Mutating a minibinder against firefly protein NATD1

The target was protein NATD1 from Photinus pyralis.

Target sequence: MSFLTKNVAQNLLYFLKKVHLPPGIWNQFLLEHDAVKHMFFMEVENAKIALFYSKTGDVFRLEYIKVPPNLQRRGFGRILAKETFKYIAMNNYKMSISCRFIKKIFEENKGDYKQFYIE

Starting binder sequence: SRLRRLFDEVFELLREALSRFMGDEGVEFIVKFVRNASDEELEEVRELLRRENSSARYLFEIMVIAVREERKGSEKYRDALKFMKKYLKEMLQ

A model of the two together, with the target as the first chain:
């Protein structure tokens, strides 16, 4: 059952579809969140790249990234990690990091995300 | 207070950014919607944006915080507001 009326949904889409952000600031790949499988993911070239976590309260423990072989070493894991950090920051969550690769990306960007990080 | 100033700054930057895309009328519609929306309605919009315009979802989430959390004066958003302010300023350059 939809909670939005048809007119409200149409108006929201009409206005919000006008938003076009610069590619360099905003990643064109959509970050998706599957809270049941405890993963963030993106569809890239008809494949899925995924970051897996465990969660306690508002703290996401970022555990590993799975990238299909044909997408490896092309920067997609880095993109997925950064989008996950952004999601955490924008929703006022916290994170800890147990994965060496994700931690490396965090350290490269810690000026932006250090206030959301828990040891 | 500095926290209320942060909320005000983020809200005004957000309104400016959105107005560049959708005009003042669109901004007023979004603000009114977010101010009055149920949690179920907000979640439905999140799903809609995931399908139709993922670029807009971050701005929508900033609007939700700025509109619905300002009255509470919640300190827990201080770090998020600083991040949002930096982000919106970069977008408006």
């Amino acid at each position: 059952m939809s909670f939005l009326t048809k007119n409200v949904a149409q108006n929201l889409l009409y206005f919000l579809k006008k938003v076009h952000l610069p590619p360099g600031i905003w990643n064109q790949f959509l970050l998706e969140h599957d809270a049941v499988k405890h993963m963030f993911f993106m569809e890239v070239e008809n494949a899925k790249i995924a970051l897996f976590y465990s969660k306690t309260g508002d703290v996401f423990r970022l555990e590993y990234i799975k990238v299909p072989p044909n997408l490896q070493r092309r920067g997609f894991g880095r993109i997925l990690a950064k989008e996950t950090f952004k999601y955490i920051a924008m929703n006022n969550y916290k994170m800890s990091i147990s994965c060496r690769f994700i931690k490396k990306i965090f350290e490269e960007n810690k000026g932006d995300y250090k206030q959301f990080y828990i040891e | 207070s500095r926290l209320r100033r942060l909320f005000d700054e983020v809200f005004e930057l957000l309104r400016e950014a959105l107005s560049r895309f959708m005009g003042d009328e669109g901004v007023e519609f979004i603000v009114k919607f977010v101010r009055n929306a149920s949690d179920e309605e907000l979640e439905e919009v999140r799903e809609l944006l995931r399908r139709e315009n993922s670029s807009a979802r971050y701005l929508f989430e900033i609007m939700v915080i700025a509109v619905r959390e300002e009255r509470k004066g919640s300190e827990k958003y201080r770090d998020a507001l600083k991040f949002m302010k930096k982000y919106l300023k970069e977008m408006l350059q």

All structures and binding outcomes here are computed predictions, and none has been checked by experiment.

1. The first variant carried F29E. In the binder's second helix, F29 lay against the target's N11, L12 and F15. Predicted affinity fell relative to the starting design, which remained the parent sequence. No reliable bound arrangement emerged, probably because a charged carboxylate is costly to bury against leucine and phenylalanine.

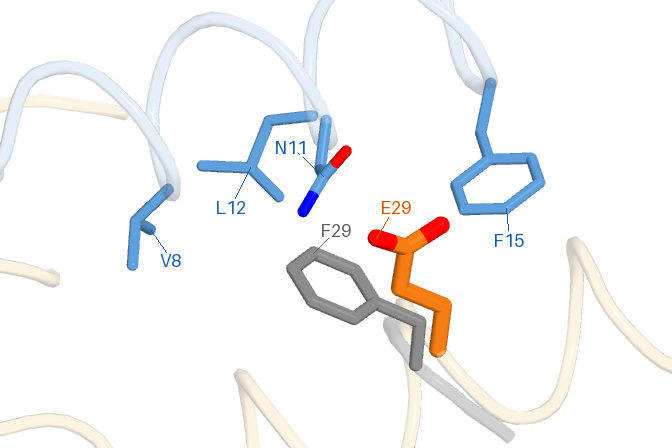
F29E overlaid on the parent pose near target V8, N11, L12 and F15, with the old side chain gray, the new one orange and target residues blue. In every panel, a dashed line is a polar contact in that particular model; the text goes by what most predictions agree on, which may be fewer bonds.

2. F21R changed a residue in the binder's first helix that rested along the target's K18, V19, H20 and L21. The predicted interface was worse than the parent's, and the mutation was dropped. The variant could not be placed with confidence. Arginine likely fits this partly hydrophobic stretch less well than a flat ring, and it would bring positive charge near K18.

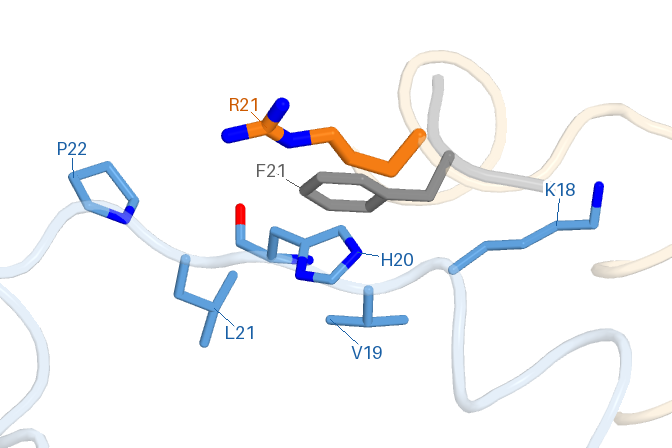
F21R overlaid on the parent pose beside target residues K18 to P22.

3. S54P and Y87L came together. Binder S54, at the start of helix 4, only grazed the target's L30, while Y87 in helix 5 touched the target's W26, K86 and M90. Given this pair, binding was expected to improve, and the variant became the parent sequence. P54 settled against L30, L87 kept only W26, and binder R50 gained a salt bridge to target E32. Proline suits a helix's first turn and adds nonpolar surface, which may have helped, though neither mutation was tested alone.

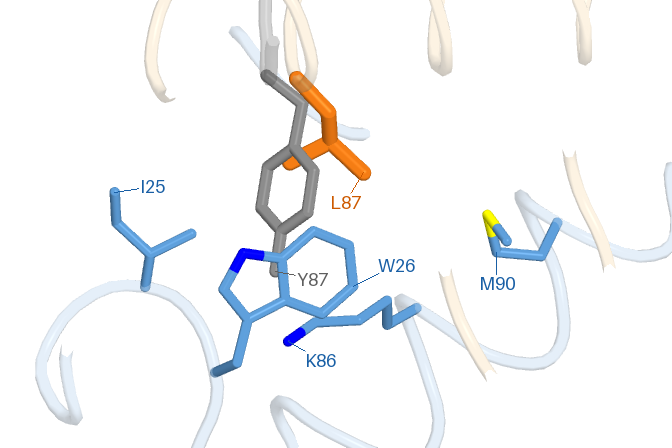
Y87L with target I25, W26, K86 and M90.

4. Next were F33V and E44R. Binder F33, in helix 2, contacted the target's L4, V8 and L12, and E44, in helix 3, hydrogen-bonded to target S2 and the backbone of F3 and L4. This form was predicted to grip less tightly and was set aside. V33 touched F3 and L12, while R44 leaned on L4 without those hydrogen bonds. Several nearby contacts shifted too. The smaller hydrophobe or the missing bonds could have been responsible.

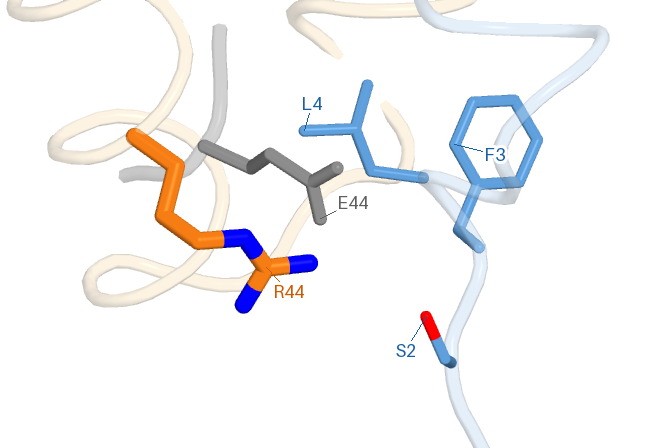
E44R beside target S2, F3 and L4.

5. M22L and F33L placed leucine at two binder positions. M22, in a loop, had touched the target's F15 and L16, and F33 had covered L4, V8 and L12. Predicted affinity dropped far below the parent's, so neither was kept. The complex had no dependable structure. Both swaps preserved hydrophobicity, which suggests that shape matters at one or both sites.

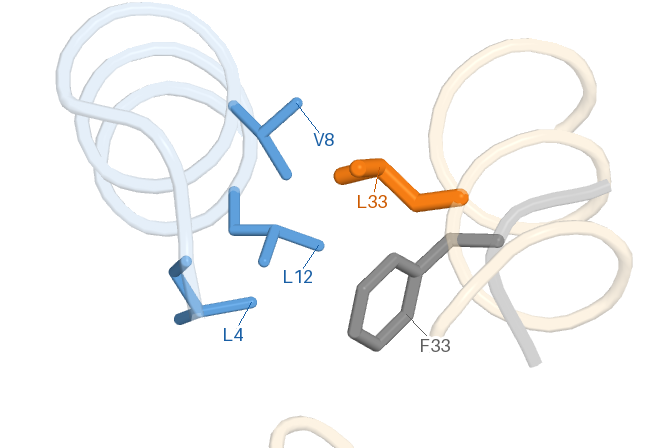
F33L overlaid on the parent pose near target L4, V8 and L12.

6. E44R was then tried alone, replacing the glutamate that hydrogen-bonded to the target's S2, F3 and L4. The modelled interface was much worse, and the parent stayed. No convincing pose was found. Glutamate can accept hydrogen bonds from exposed backbone NH groups at the start of a helix, whereas arginine cannot, and this particular parent may have depended on that anchor.

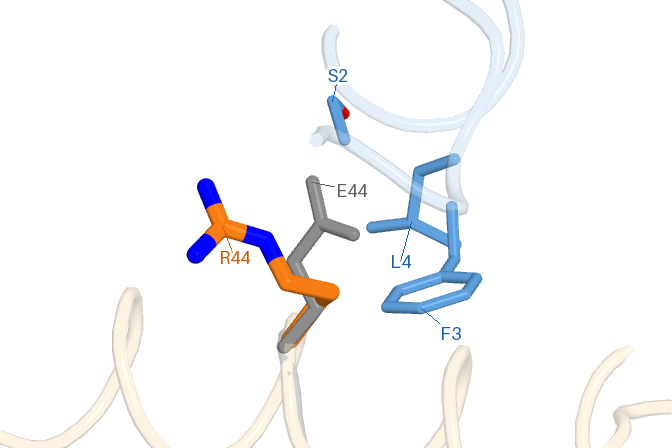
E44R overlaid on the parent pose at target S2, F3 and L4.

7. Y58V altered a tyrosine in binder helix 4 that packed against the target's W26 and K86 and hydrogen-bonded to its E83. With valine there, binding was expected to be greatly diminished, and the variant was discarded. Its placement on the target was uncertain. Valine lacks both the ring and the hydroxyl, and it is a poor helix former, so several losses may have added up.

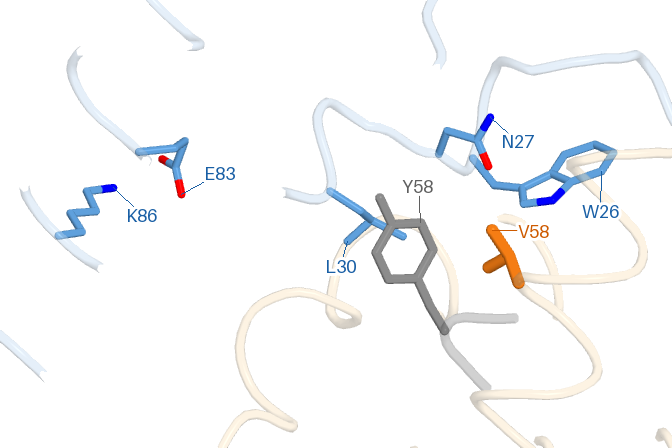
Y58V with target W26, N27, L30, E83 and K86.

8. G26I added a side chain in binder helix 2, where glycine had just brushed the target's F15. The G26I form was predicted to hold on far less tightly and was not carried forward. It gave no trustworthy complex. Glycine may leave the room that F15 needs, or that the binder's own helices need to pack, and a branched side chain could crowd either.

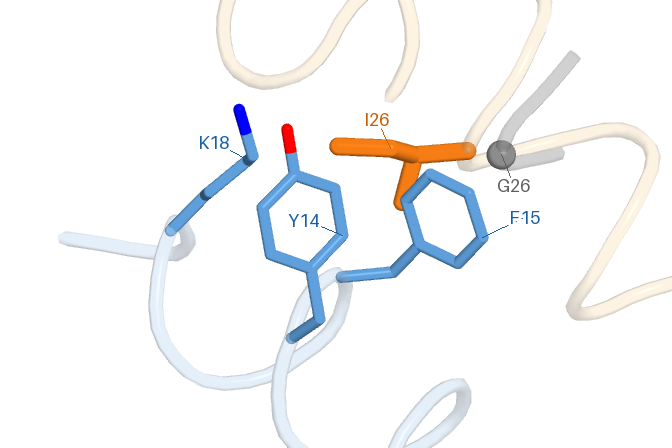
G26I overlaid on the parent pose near target Y14, F15 and K18.

9. E69Q and R78K changed binder residues in helices 4 and 5, neither in steady contact with the target. Predicted affinity rose far above the parent's, making this the new parent sequence. The new side chains made no steady contacts either. Elsewhere, binder R57 reached target L30, I65 reached target M90, and L87 left target W26. These contacts do not readily explain so large a gain, although a subtle repositioning of the helices is possible.

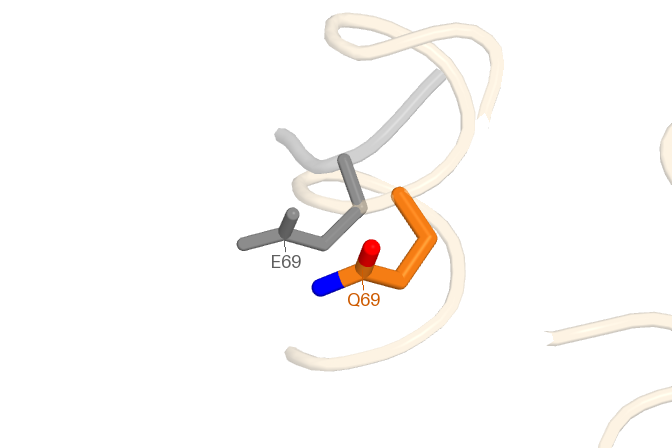
E69Q, with no target residue close enough to be drawn.

10. L48E changed a leucine in binder helix 3 that made only glancing contact with the target's A9. The computed interface was far worse than the parent's, and leucine was retained. The binding mode became unclear. Despite its light contact, L48 may help seal the hydrophobic area along the target's first helix, where a charge would be poorly hydrated.

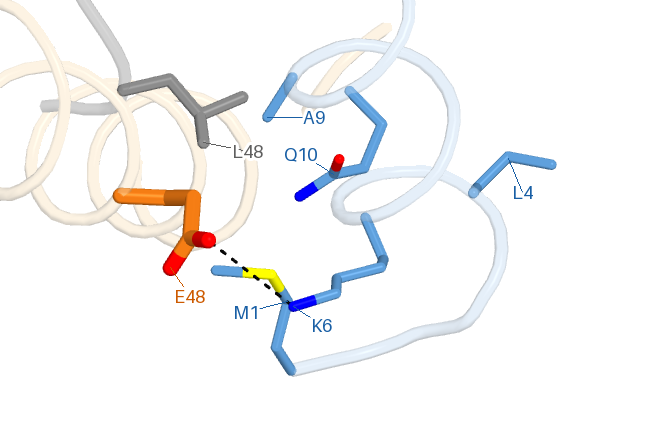
L48E with target M1, L4, K6, A9 and Q10.

11. E44R returned, now in the parent carrying E69Q and R78K. Binder E44 still hydrogen-bonded to target S2 and the backbone of F3 and L4. Given the mutation this time, binding was expected to improve, and it joined the parent sequence. R44 simply packed against L4, which does not explain the gain. Perhaps the newer parent no longer needed the glutamate anchor. The same mutation had opposite predicted effects in backgrounds only two residues apart.

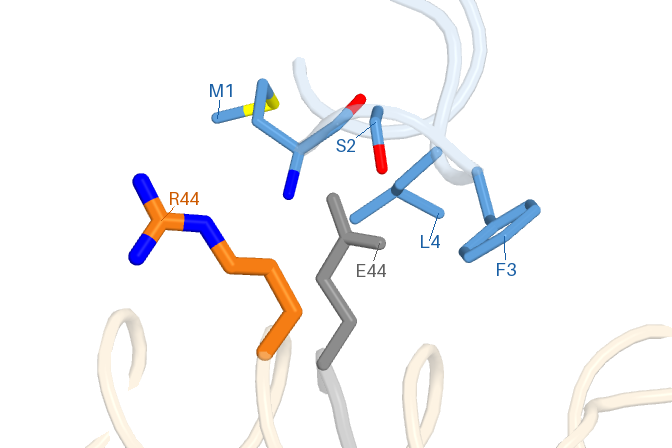
E44R beside target M1, S2, F3 and L4.

12. F29W and I62F enlarged two binder side chains. F29 sat against the target's V8, N11, L12 and F15, and I62, in helix 4, against its M90. This form was predicted to grip far less tightly and was rejected. W29 kept all but N11, and F62 touched target W26 as well as M90. Binder Y58 gained target L30, while E41 lost target F3. The extra bulk may have disturbed a close fit at either site.

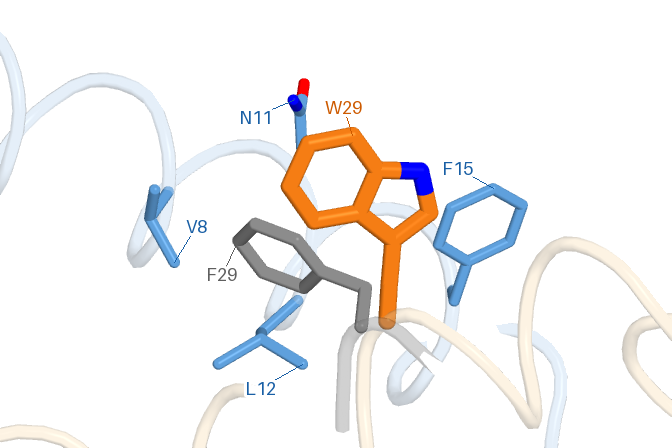
F29W with target V8, N11, L12 and F15.

13. F21L and F29Y replaced the binder phenylalanines that met the target's K18 to L21 stretch and its V8, N11, L12 and F15 patch, respectively. Predicted affinity fell steeply, leaving the parent unchanged. No well-defined complex was obtained. Leucine offers less flat surface, and tyrosine adds a hydroxyl that may be hard to bury. Either could account for the result, and both fit the earlier losses at these positions.

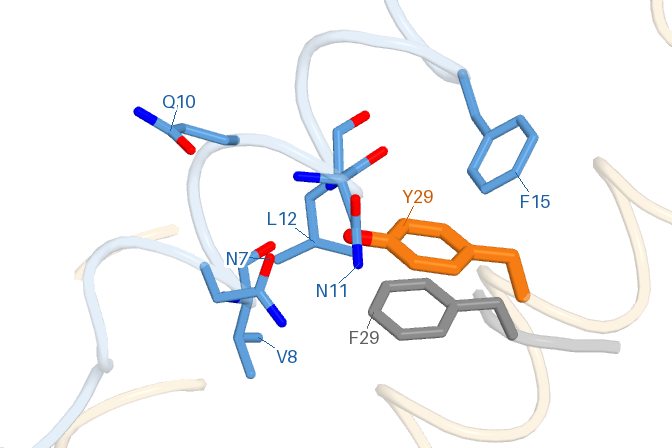
F29Y overlaid on the parent pose near target N7, V8, Q10, N11, L12 and F15.

14. D79P changed an aspartate early in binder helix 5 that touched the target's Q115 and F116. The predicted interface was better, and this variant became the parent sequence. P79 kept both contacts, and its nonpolar ring plausibly suits F116 better than a carboxylate does. Farther away, binder I30, V45 and L49 gained target F15, L12 and L13, respectively, while A56 lost target V19, so the benefit may not have been purely local.

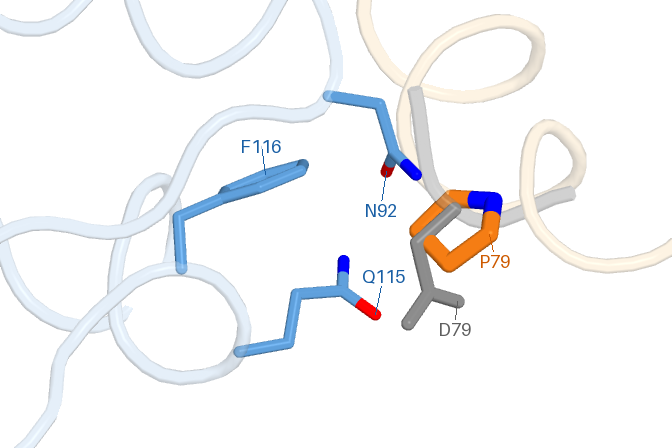
D79P with target N92, Q115 and F116.

15. E40F and M84F introduced two rings into the binder. E40, in helix 3, had no lasting target contact, and M84, in helix 5, touched the target's M90. With both in place, binding was expected to be much weaker, and the parent was kept. F40 reached target S2 and F3, and F84 stayed on M90. Among other shifts, binder I30 lost target L12 and F15, and V45 lost L12. The new contacts may have come at the expense of more valuable packing.

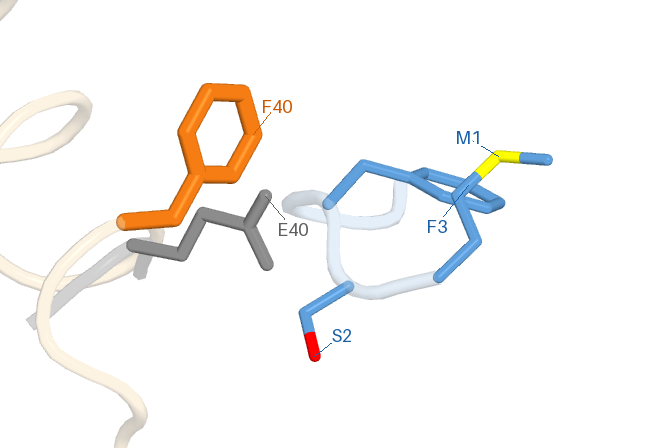
E40F beside target M1, S2 and F3.

16. S55A and Y58R both fell in binder helix 4. S55 touched the target's V19 and L21, hydrogen-bonded to the L21 backbone, and shared a backbone hydrogen bond with target W26. Y58 packed on W26 and hydrogen-bonded to target E83. This form was predicted to bind far less tightly and was dropped. It could not be reliably positioned. Alanine removes the serine hydroxyl, and arginine, though able in principle to pair with E83, lacks tyrosine's ring. Their separate effects are unknown.

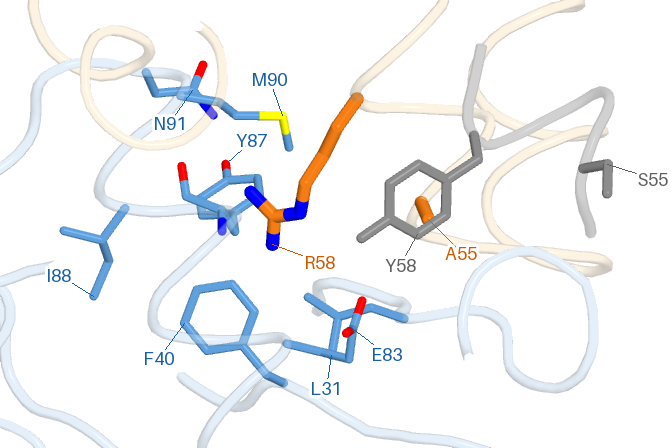
Y58R and S55A overlaid on the parent pose, with target L31, F40, E83, Y87, I88, M90 and N91.

The best design was variant 14, carrying E44R, S54P, E69Q, R78K, D79P and Y87L. It had a confidently modelled interface and was predicted to bind far better than the starting design.

Final binder sequence: SRLRRLFDEVFELLREALSRFMGDEGVEFIVKFVRNASDEELERVRELLRRENPSARYLFEIMVIAVRQERKGSEKYKPALKFMKKLLKEMLQ

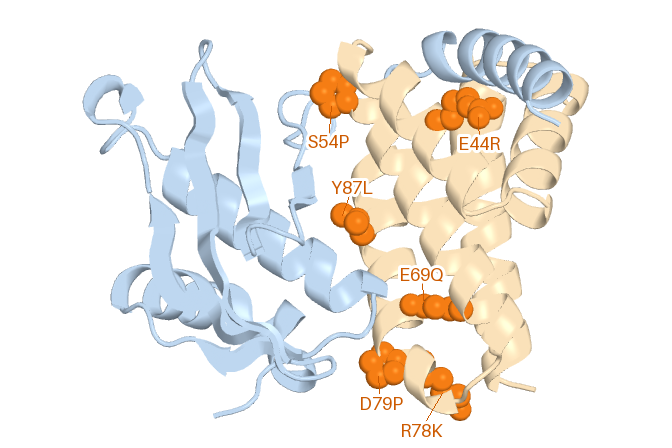
The final complex, with the target pale blue, the binder pale orange and side chains that differ from the start as orange spheres.

For this target, the predictions favor closely fitted hydrophobic side chains along its first helix, at V8, L12, L13, F15 and L16, and on the loop through L21. Binder F21, M22, F29, I30, F33, V45, L48 and L49 covered this surface. Every variant that replaced phenylalanine at 21, 29 or 33 fared worse, although some carried a second mutation.

Around the target's W26 and E83, the predictions favor tyrosine at binder position 58, which offers both a ring and a hydrogen bond. The final model also used the small, polar S55 against the target's loop backbone. Binder I62, I65, A80, F83 and M84 surrounded target M90, and Q69 hydrogen-bonded to its backbone. Salt bridges joined binder R50 and R57 to target E32, and binder K86 to target D112.

Proline was favored at binder position 79, beside target F116. P54 with L87, and Q69 with K78, were favored as pairs, while R44 helped only once the latter pair was present. The predictions argue against charge at binder positions 21, 29 and 48, against a bulky replacement for G26, and against adding large rings simply to make more contact.